# Editing a minibinder against a Yersinia enterocolitica antirestriction protein

Target sequence: MFTQSNPPALESREAGEVIKATELKGMQGIDMYITLFGDDYLAGVELLERQLRKMSRQDEFLADWRAVWLSNDTGYFAPDVERITLSCPDNYFEGELSGNAAGIVLTLFVLNHLMWIASARKNTFAVWALTRRWDALKDYAETLDEAALIFRAID

Starting binder: MPASARQLRFLKEVRDEADSGRVRFSPLLIWVLLKIFEAIRNGASEEEFDRLLARYNEIKARR

In silico complex, binder last:
Amino acid sequence: MFTQSNPPALESREAGEVIKATELKGMQGIDMYITLFGDDYLAGVELLERQLRKMSRQDEFLADWRAVWLSNDTGYFAPDVERITLSCPDNYFEGELSGNAAGIVLTLFVLNHLMWIASARKNTFAVWALTRRWDALKDYAETLDEAALIFRAID
Amino acid sequence: MPASARQLRFLKEVRDEADSGRVRFSPLLIWVLLKIFEAIRNGASEEEFDRLLARYNEIKARR
């Protein structure tokens, strides 16, 4: 008895490319706020804290943030907790996530908000760069055990 | 508008402290630090730098 569900093999080079995650420490982690969020990075930092408080429903919560850079030239910031419950009523989502998965959700919301800010400023390069990083972060999220929860949280 | 010698010394000290782990960079401290980075890049006056630095040192002194 067996089950076979693998799709046909693709040409080399397309198969199995693994997105590598590297936690950045020290100054590299601090610099990542600028690299990931671009021109409006001060707004990005503020939005990240605000998004966490909003979705965790904890108005006074201040996380220590882990900085994670991805080999497909994007990244995310994750609260340094093992588990956290996030709520997004607009998406009919309430669920418990690892701190890592929660960080991906929070960062996706912030990147999307920064696209809005960049668009309002008519900064087309920033819109392009933020959209690319947002898409690339979703590509990484698809590879994770918590993918279904992540994608439900972001709609 | 090049960074002053004082500003360059501050940047080096921050890098050394961050990389050594001697200072814990809370979220609030990081935010003020990034405001200082922006001010330096934009050629802020020494008065503006001093105000931001005072805020940075106040927050850094918290436990």
């Amino acid at each position: 008895m067996f089950t076979q569900s693998n799709p046909p093999a693709l040409e080399s080079r397309e198969a199995g490319e693994v997105i590598k995650a590297t936690e950045l420490k020290g100054m590299q982690g601090i610099d990542m706020y600028i690299t990931l969020f671009g021109d409006d990075y001060l707004a990005g930092v503020e939005l990240l804290e605000r998004q966490l408080r909003k979705m965790s429903r904890q108005d006074e919560f201040l996380a220590d943030w882990r900085a994670v850079w991805l080999s497909n030239d994007t990244g995310y910031f994750a609260p340094d907790v093992e588990r956290i419950t996030l709520s997004c009523p607009d998406n009919y989502f309430e669920g418990e996530l690892s701190g890592n998965a929660a960080g991906i959700v929070l960062t996706l919301f912030v990147l999307n908000h920064l696209m809005w800010i960049a668009s309002a400023r008519k900064n087309t390069f920033a819109v392009w760069a933020l959209t690319r990083r947002w898409d690339a972060l979703k590509d990484y999220a698809e590879t994770l055990d918590e993918a279904a929860l992540i994608f439900r949280a972001i709609d | 508008m090049p960074a002053s010698a004082r500003q360059l010394r501050f940047l080096k000290e921050v890098r050394d402290e961050a990389d050594s782990g001697r200072v814990r960079f809370s979220p609030l401290l990081i935010w003020v630090l990034l405001k200082i980075f922006e001010a330096i890049r934009n050629g802020a006056s020494e008065e503006e730098f001093d105000r931001l630095l005072a805020r940075y040192n106040e927050i850094k002194a918290r436990r």

All structures and binding effects described here are computed predictions, not measurements.

## Trial 1

Binder Ala18, in the first helix, rests against target Gly26 and Met27. What does A18I do?

Computed binding goes down. Ile18 also reaches target Ile30, but binder Phe25 and Leu33 lose that residue, and binder Leu34 leaves target Ile34. The larger side chain probably displaces its neighbors. The starting design stays.

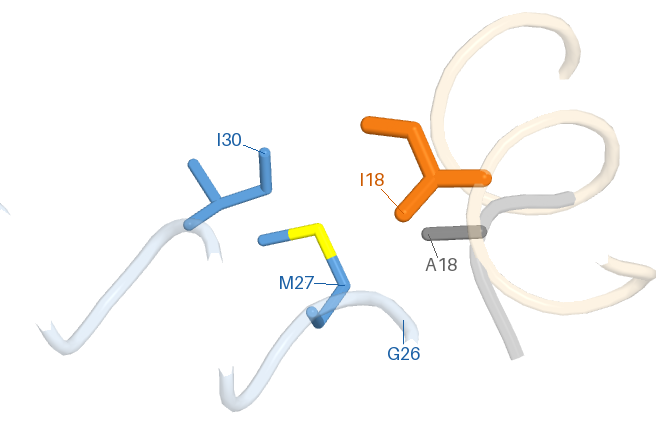
A18I beside target Gly26, Met27 and Ile30, with the old side chain gray, the new one orange and target residues blue. These views use one predicted model apiece and draw its polar contacts as dashes; the discussion ignores those that don't recur across predictions.

## Trial 2

Binder Arg41, in the second helix, hydrogen-bonds to target Tyr41. How does R41Y fare?

It lowers computed binding and is dropped. The tyrosine finds no lasting contact, perhaps because a rigid ring cannot reach as arginine does.

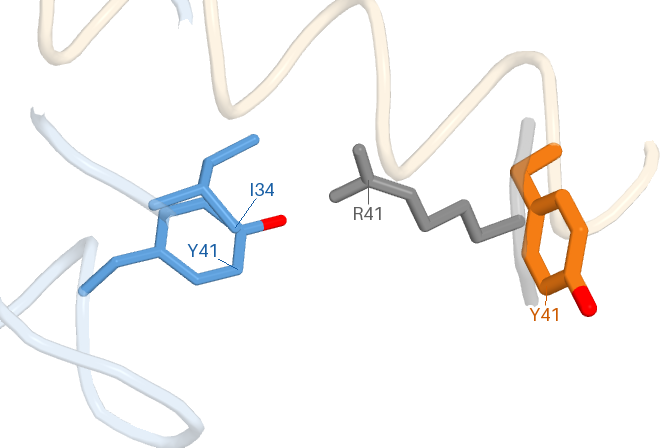
R41Y with target Ile34 and Tyr41.

## Trial 3

Binder Ala18 touches target Gly26 and Met27, while Phe25, in the binder's loop, lies against target Ile30. What follows from A18Q+F25Y?

Computed binding falls sharply, and the pair is discarded. The binder cannot be placed reliably. Crowding at position 18 would fit trial 1, but the added hydroxyl at 25 could also contribute.

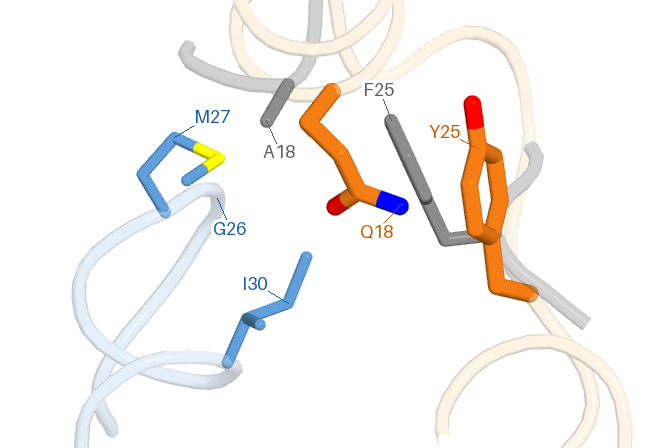
A18Q+F25Y near target Gly26, Met27 and Ile30.

## Trial 4

Binder Lys35 leans on target Leu42, and binder Glu38 grazes target Tyr41 and Leu42. Does K35I+E38K matter?

Computed binding holds about level, so neither edit is kept. Both new side chains touch what the old ones did, suggesting some tolerance here.

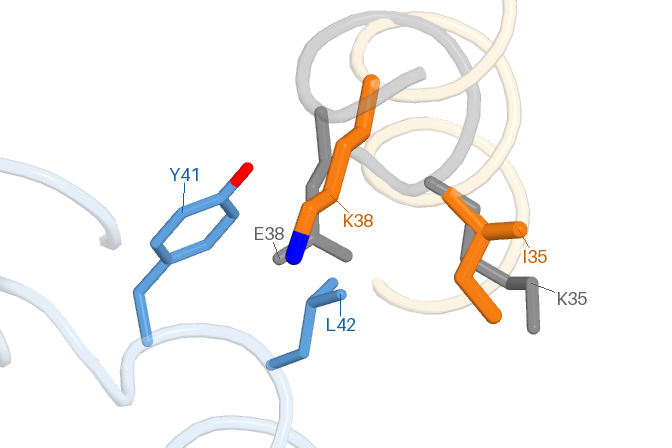
K35I+E38K beside target Tyr41 and Leu42.

## Trial 5

Binder Trp31 sits against Val45 in a target helix. What happens with W31Y?

Computed binding goes up, making this the best design so far. Tyr31 keeps target Val45 and adds Leu42. The smaller ring seems to fit better between these hydrophobic side chains, a helical turn apart.

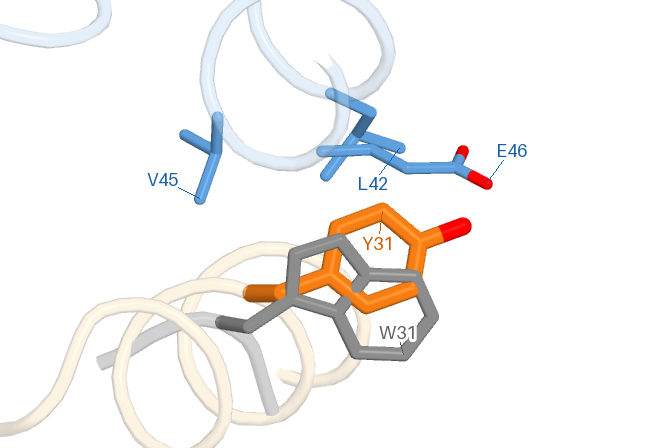
W31Y with target Leu42, Val45 and Glu46.

## Trial 6

Binder Leu28 has no consistent target partner, while binder Phe37 covers target Met27. What comes of L28I+F37A?

Down goes computed binding, and the pair is set aside. Ile28 only brushes target Glu49, and Ala37 is out of reach of the target. Removing the ring without a replacement interaction is the likelier cost, though neither edit is tested alone.

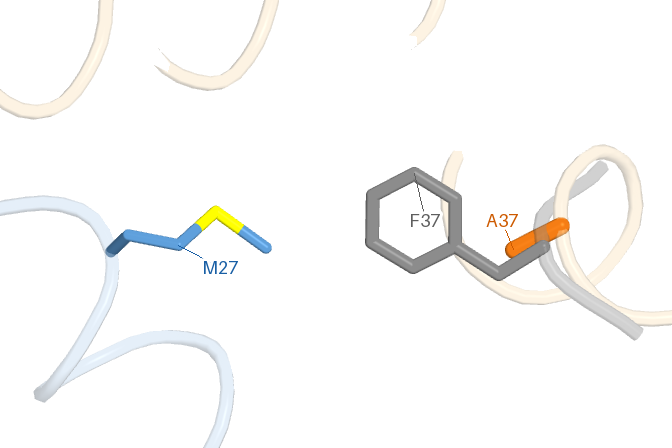
F37A near target Met27.

## Trial 7

Binder Leu34 nestles against target Ile34 and Tyr41; binder Glu38 skims target Tyr41 and Leu42. How does L34I+E38A compare?

Computed binding drops steeply, so both are left behind. No dependable pose emerges. Isoleucine branches nearer the backbone than leucine and may fit this hydrophobic patch poorly, but Ala38 could share responsibility.

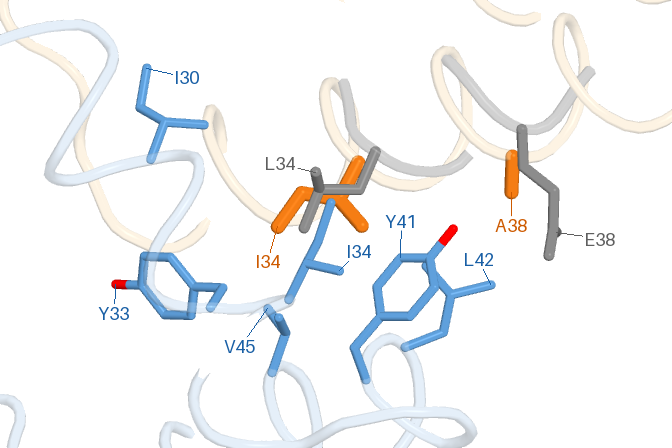
L34I+E38A among target Ile30, Tyr33, Ile34, Tyr41, Leu42 and Val45.

## Trial 8

Binder Ala18 touches target Gly26. Arg24, in the binder's loop, forms a salt bridge with target Asp64 and a hydrogen bond to the target's Leu62 backbone. What does A18R+R24H bring?

Computed binding declines, and the edits are dropped. Arg18 hydrogen-bonds to the backbone of target Gly26 and reaches Met27 and Ile30, while His24 scarcely meets target Asp64. Binder Phe25 again loses target Ile30, hinting that bulk at 18 interferes, although His24 may cost something too.

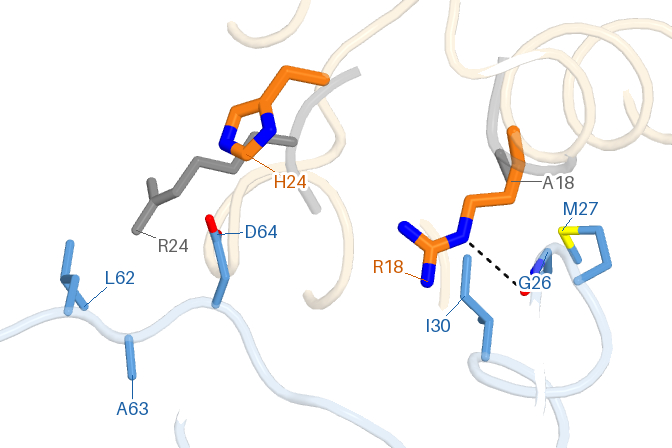
A18R+R24H with target Gly26, Met27, Ile30, Leu62, Ala63 and Asp64.

## Trial 9

Binder Pro27, early in the second helix, contacts target Glu49 and Trp65, and binder Glu38 lightly touches target Tyr41 and Leu42. What is the effect of P27L+E38D?

Computed binding rises, and both edits carry forward. Leu27 extends to target Tyr33 and Leu48, plausibly filling a hydrophobic hollow that proline cannot. Asp38 hydrogen-bonds to target Tyr41 and rests on Leu42, so either edit may help.

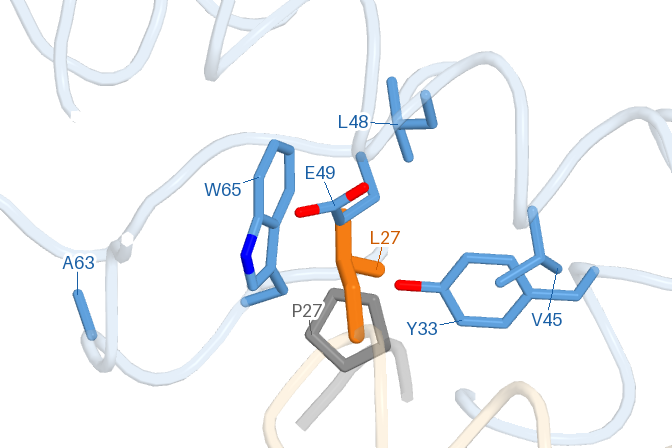
P27L among target Tyr33, Val45, Leu48, Glu49, Ala63 and Trp65.

## Trial 10

Binder Leu27 contacts target Tyr33, Leu48, Glu49 and Trp65; binder Leu34 contacts target Tyr33, Ile34 and Tyr41. Where does L27I+L34W lead?

It takes computed binding down and is not retained. Ile27 keeps the same partners, and Trp34 adds a hydrogen bond to the backbone of target Ile30. However, binder Tyr31 and Lys35 lose target Leu42, so the bulky ring may be shifting the helix.

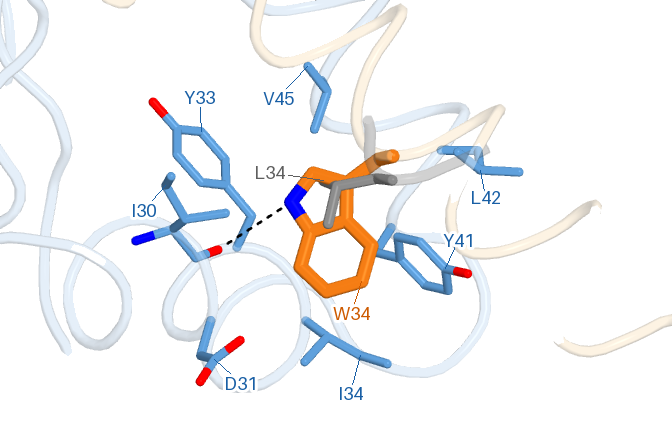
L34W among target Ile30, Asp31, Tyr33, Ile34, Tyr41, Leu42 and Val45.

## Trial 11

Binder Arg24 pairs with target Asp64. Does R24K change anything?

Computed binding is essentially unchanged, and Arg24 stays. Lys24 lies against target Asp64 without forming the salt bridge, which suggests the bridge contributes little.

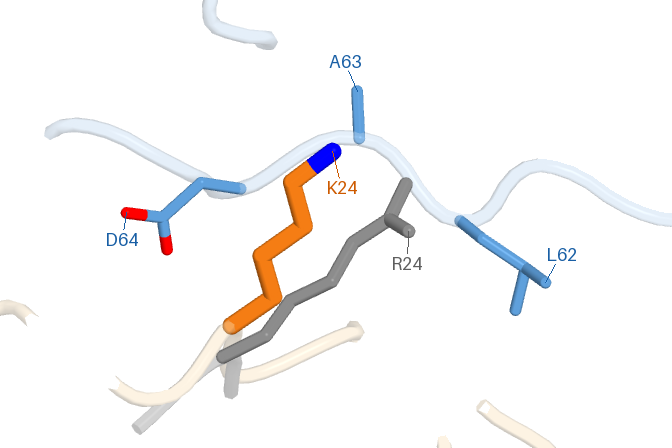
R24K beside target Leu62, Ala63 and Asp64.

## Trial 12

Binder Arg24 bridges to target Asp64, and binder Ile30 touches target Tyr33. What about R24E+I30V?

Computed binding hardly moves, so the best design so far stands. Val30 still reaches target Tyr33. Glu24 puts like charge beside target Asp64 at no evident cost, possibly because water screens the pair.

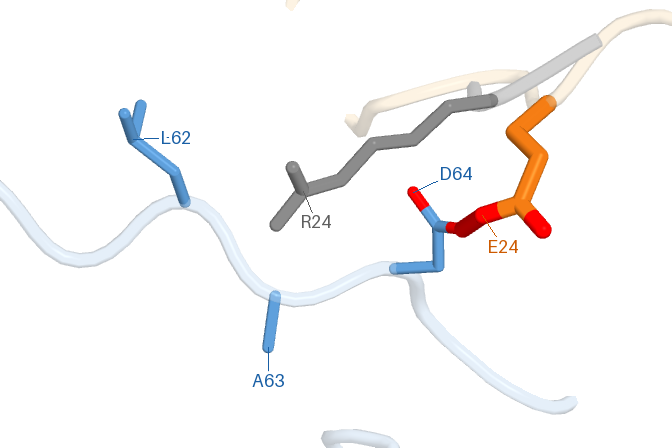
R24E beside target Leu62, Ala63 and Asp64.

## Trial 13

Binder Asp19 hydrogen-bonds to the backbone of target Met27. How does D19L turn out?

Computed binding stays about the same, and Asp19 is retained. Leu19 merely grazes target Gly26, and binder Arg24 loses its salt bridge. Neither polar interaction appears essential.

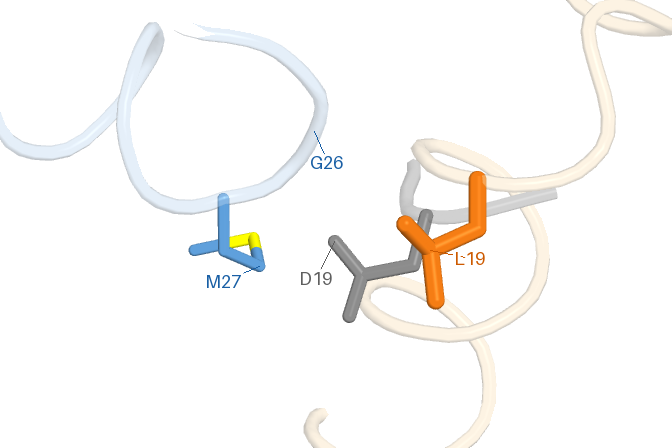
D19L near target Gly26 and Met27.

## Trial 14

Binder Asp38 hydrogen-bonds to target Tyr41 and touches target Leu42. What does D38R do?

Computed binding goes up, and Arg38 is adopted. It keeps target Leu42 but gives up the hydrogen bond, while binder Ala18 picks up target Met27. The contacts do not clearly explain the gain. Positive charge might suit this acidic target, though Lys38 brought no gain when paired with K35I.

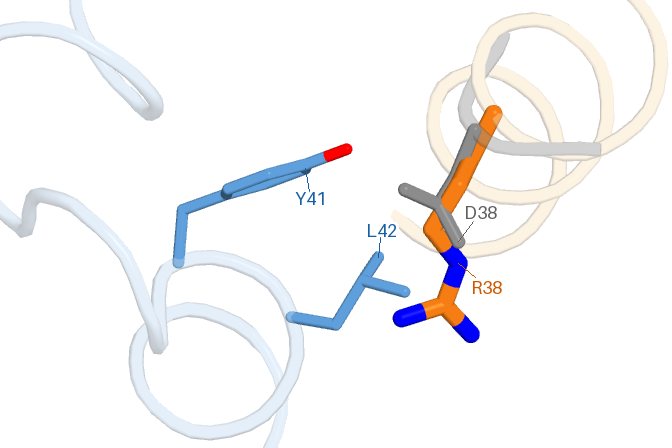
D38R with target Tyr41 and Leu42.

## Trial 15

Binder Val14, in the first helix, brushes target Met27, and binder Leu34 rests on target Ile34 and Tyr41. What results from V14D+L34W?

Computed binding plunges, with no trustworthy pose, and both edits are abandoned. Trp34 also featured in the decline in trial 10. Asp14 may add to the cost by putting charge in a hydrophobic spot.

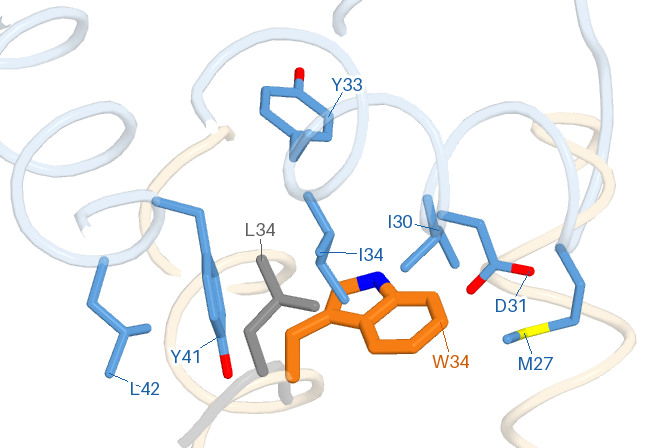
L34W laid onto the earlier design's pose, with target Met27, Ile30, Asp31, Tyr33, Ile34, Tyr41 and Leu42.

## Trial 16

Binder Leu27 lies among target Tyr33, Leu48, Glu49 and Trp65, while binder Tyr31 spans target Leu42 and Val45. How does L27S+Y31M perform?

Computed binding goes down, so neither is kept. Met31 retains the old partners and adds target Glu46. Ser27 hydrogen-bonds to target Glu49 but leaves the hydrophobic residues, probably a poor trade. Binder Arg41 also loses its hydrogen bond.

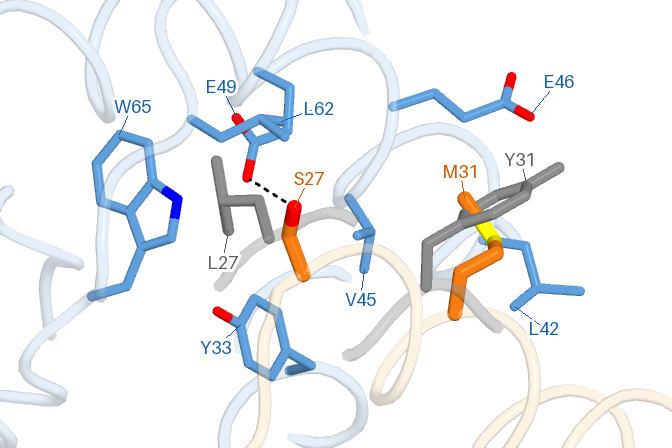
L27S+Y31M with target Tyr33, Leu42, Val45, Glu46, Glu49, Leu62 and Trp65.

## Trial 17

Binder Asp16 makes no regular target contact, and binder Phe25 touches target Ile30. What follows from D16E+F25W?

The pair raises computed binding and joins the best design so far. Trp25 stays on target Ile30, and its backbone hydrogen-bonds to that of Trp65, in a target strand. Binder Ile30 takes over from Leu33 against target Ile30. With Glu16 still off the interface, the larger ring plausibly helps by settling the loop, though it is not tested alone.

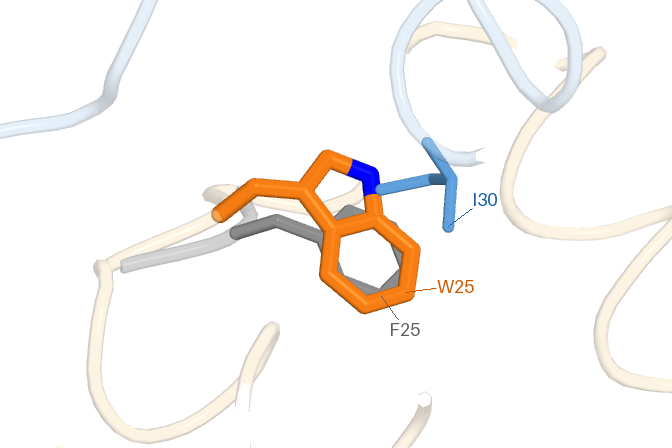
F25W against target Ile30.

## Trial 18

Arg22, in the binder's loop, has no stable target partner, while binder Phe37 lies on target Met27. What does R22S+F37K yield?

Computed binding climbs, and both are kept. Ser22 stays clear of the target, Lys37 forms a salt bridge with target Asp31, and binder Leu34 gains target Ile30. Unlike alanine in trial 6, lysine replaces the ring's contact with a new interaction, which may explain the difference.

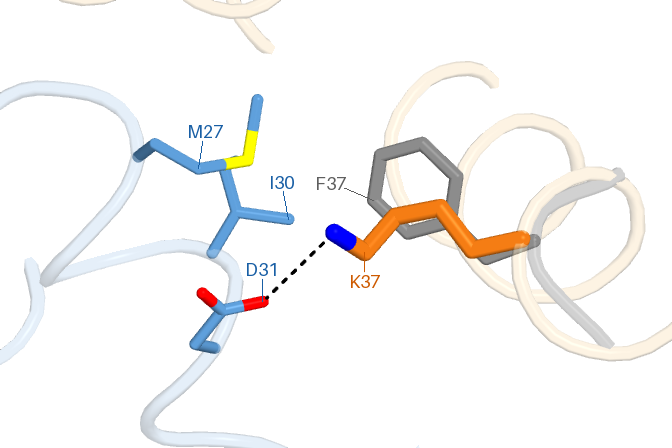
F37K near target Met27, Ile30 and Asp31.

## Trial 19

Binder Leu27 meets target Tyr33, Leu48, Glu49 and Trp65, and binder Arg38 leans on target Leu42. What happens when L27P+R38E restores their starting residues?

Computed binding falls a long way, and the edits are dropped. Pro27 loses target Tyr33 and Leu48, and Glu38 only skims target Tyr41 and Leu42. Binder Trp25 loses its backbone hydrogen bond, and binder Ile30 and Leu34 leave target Ile30. These positions together seem to support the surrounding contacts.

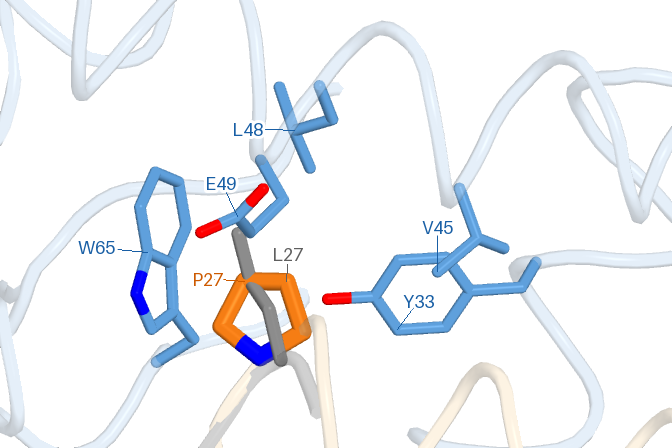
L27P with target Tyr33, Val45, Leu48, Glu49 and Trp65.

## What this target wants from a binder

The best design overall comes from trial 18: MPASARQLRFLKEVREEADSGSVRWSLLLIYVLLKIKRAIRNGASEEEFDRLLARYNEIKARR

It carries D16E+R22S+F25W+P27L+W31Y+F37K+E38R, and its computed binding is far above that of the starting design.

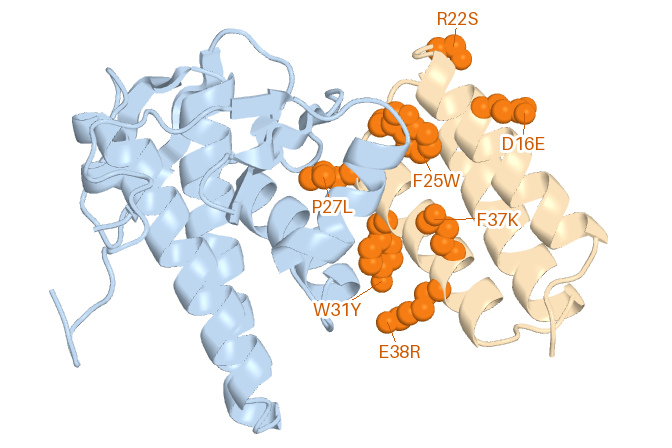
The final complex, with the target pale blue, the binder pale orange and side chains that differ from the start as orange spheres.

The predictions favor well-fitted hydrophobic side chains along the binder's second helix: Leu27 against target Tyr33, Leu48 and Trp65; Tyr31 across target Leu42 and Val45; and Leu34 against target Ile30, Tyr33, Ile34 and Tyr41. In the binder's loop they favor Trp25 on target Ile30, and in its first helix a small Ala18 beside target Gly26 and Met27.

They also favor long, positive side chains at binder positions 37 and 38, with lysine pairing with target Asp31 and arginine lying on target Leu42. Binder positions 19, 24, 30 and 35 appear more forgiving. Only the benefits of Tyr31 and Arg38 are isolated by single edits.

The predictions argue against bulk at binder position 18 and tyrosine at 41. On the evidence of paired edits, they also discourage aspartate at 14, proline or serine at 27, isoleucine or tryptophan at 34, and alanine at 37. A new hydrogen bond does not ensure better computed binding when nearby hydrophobic packing is lost.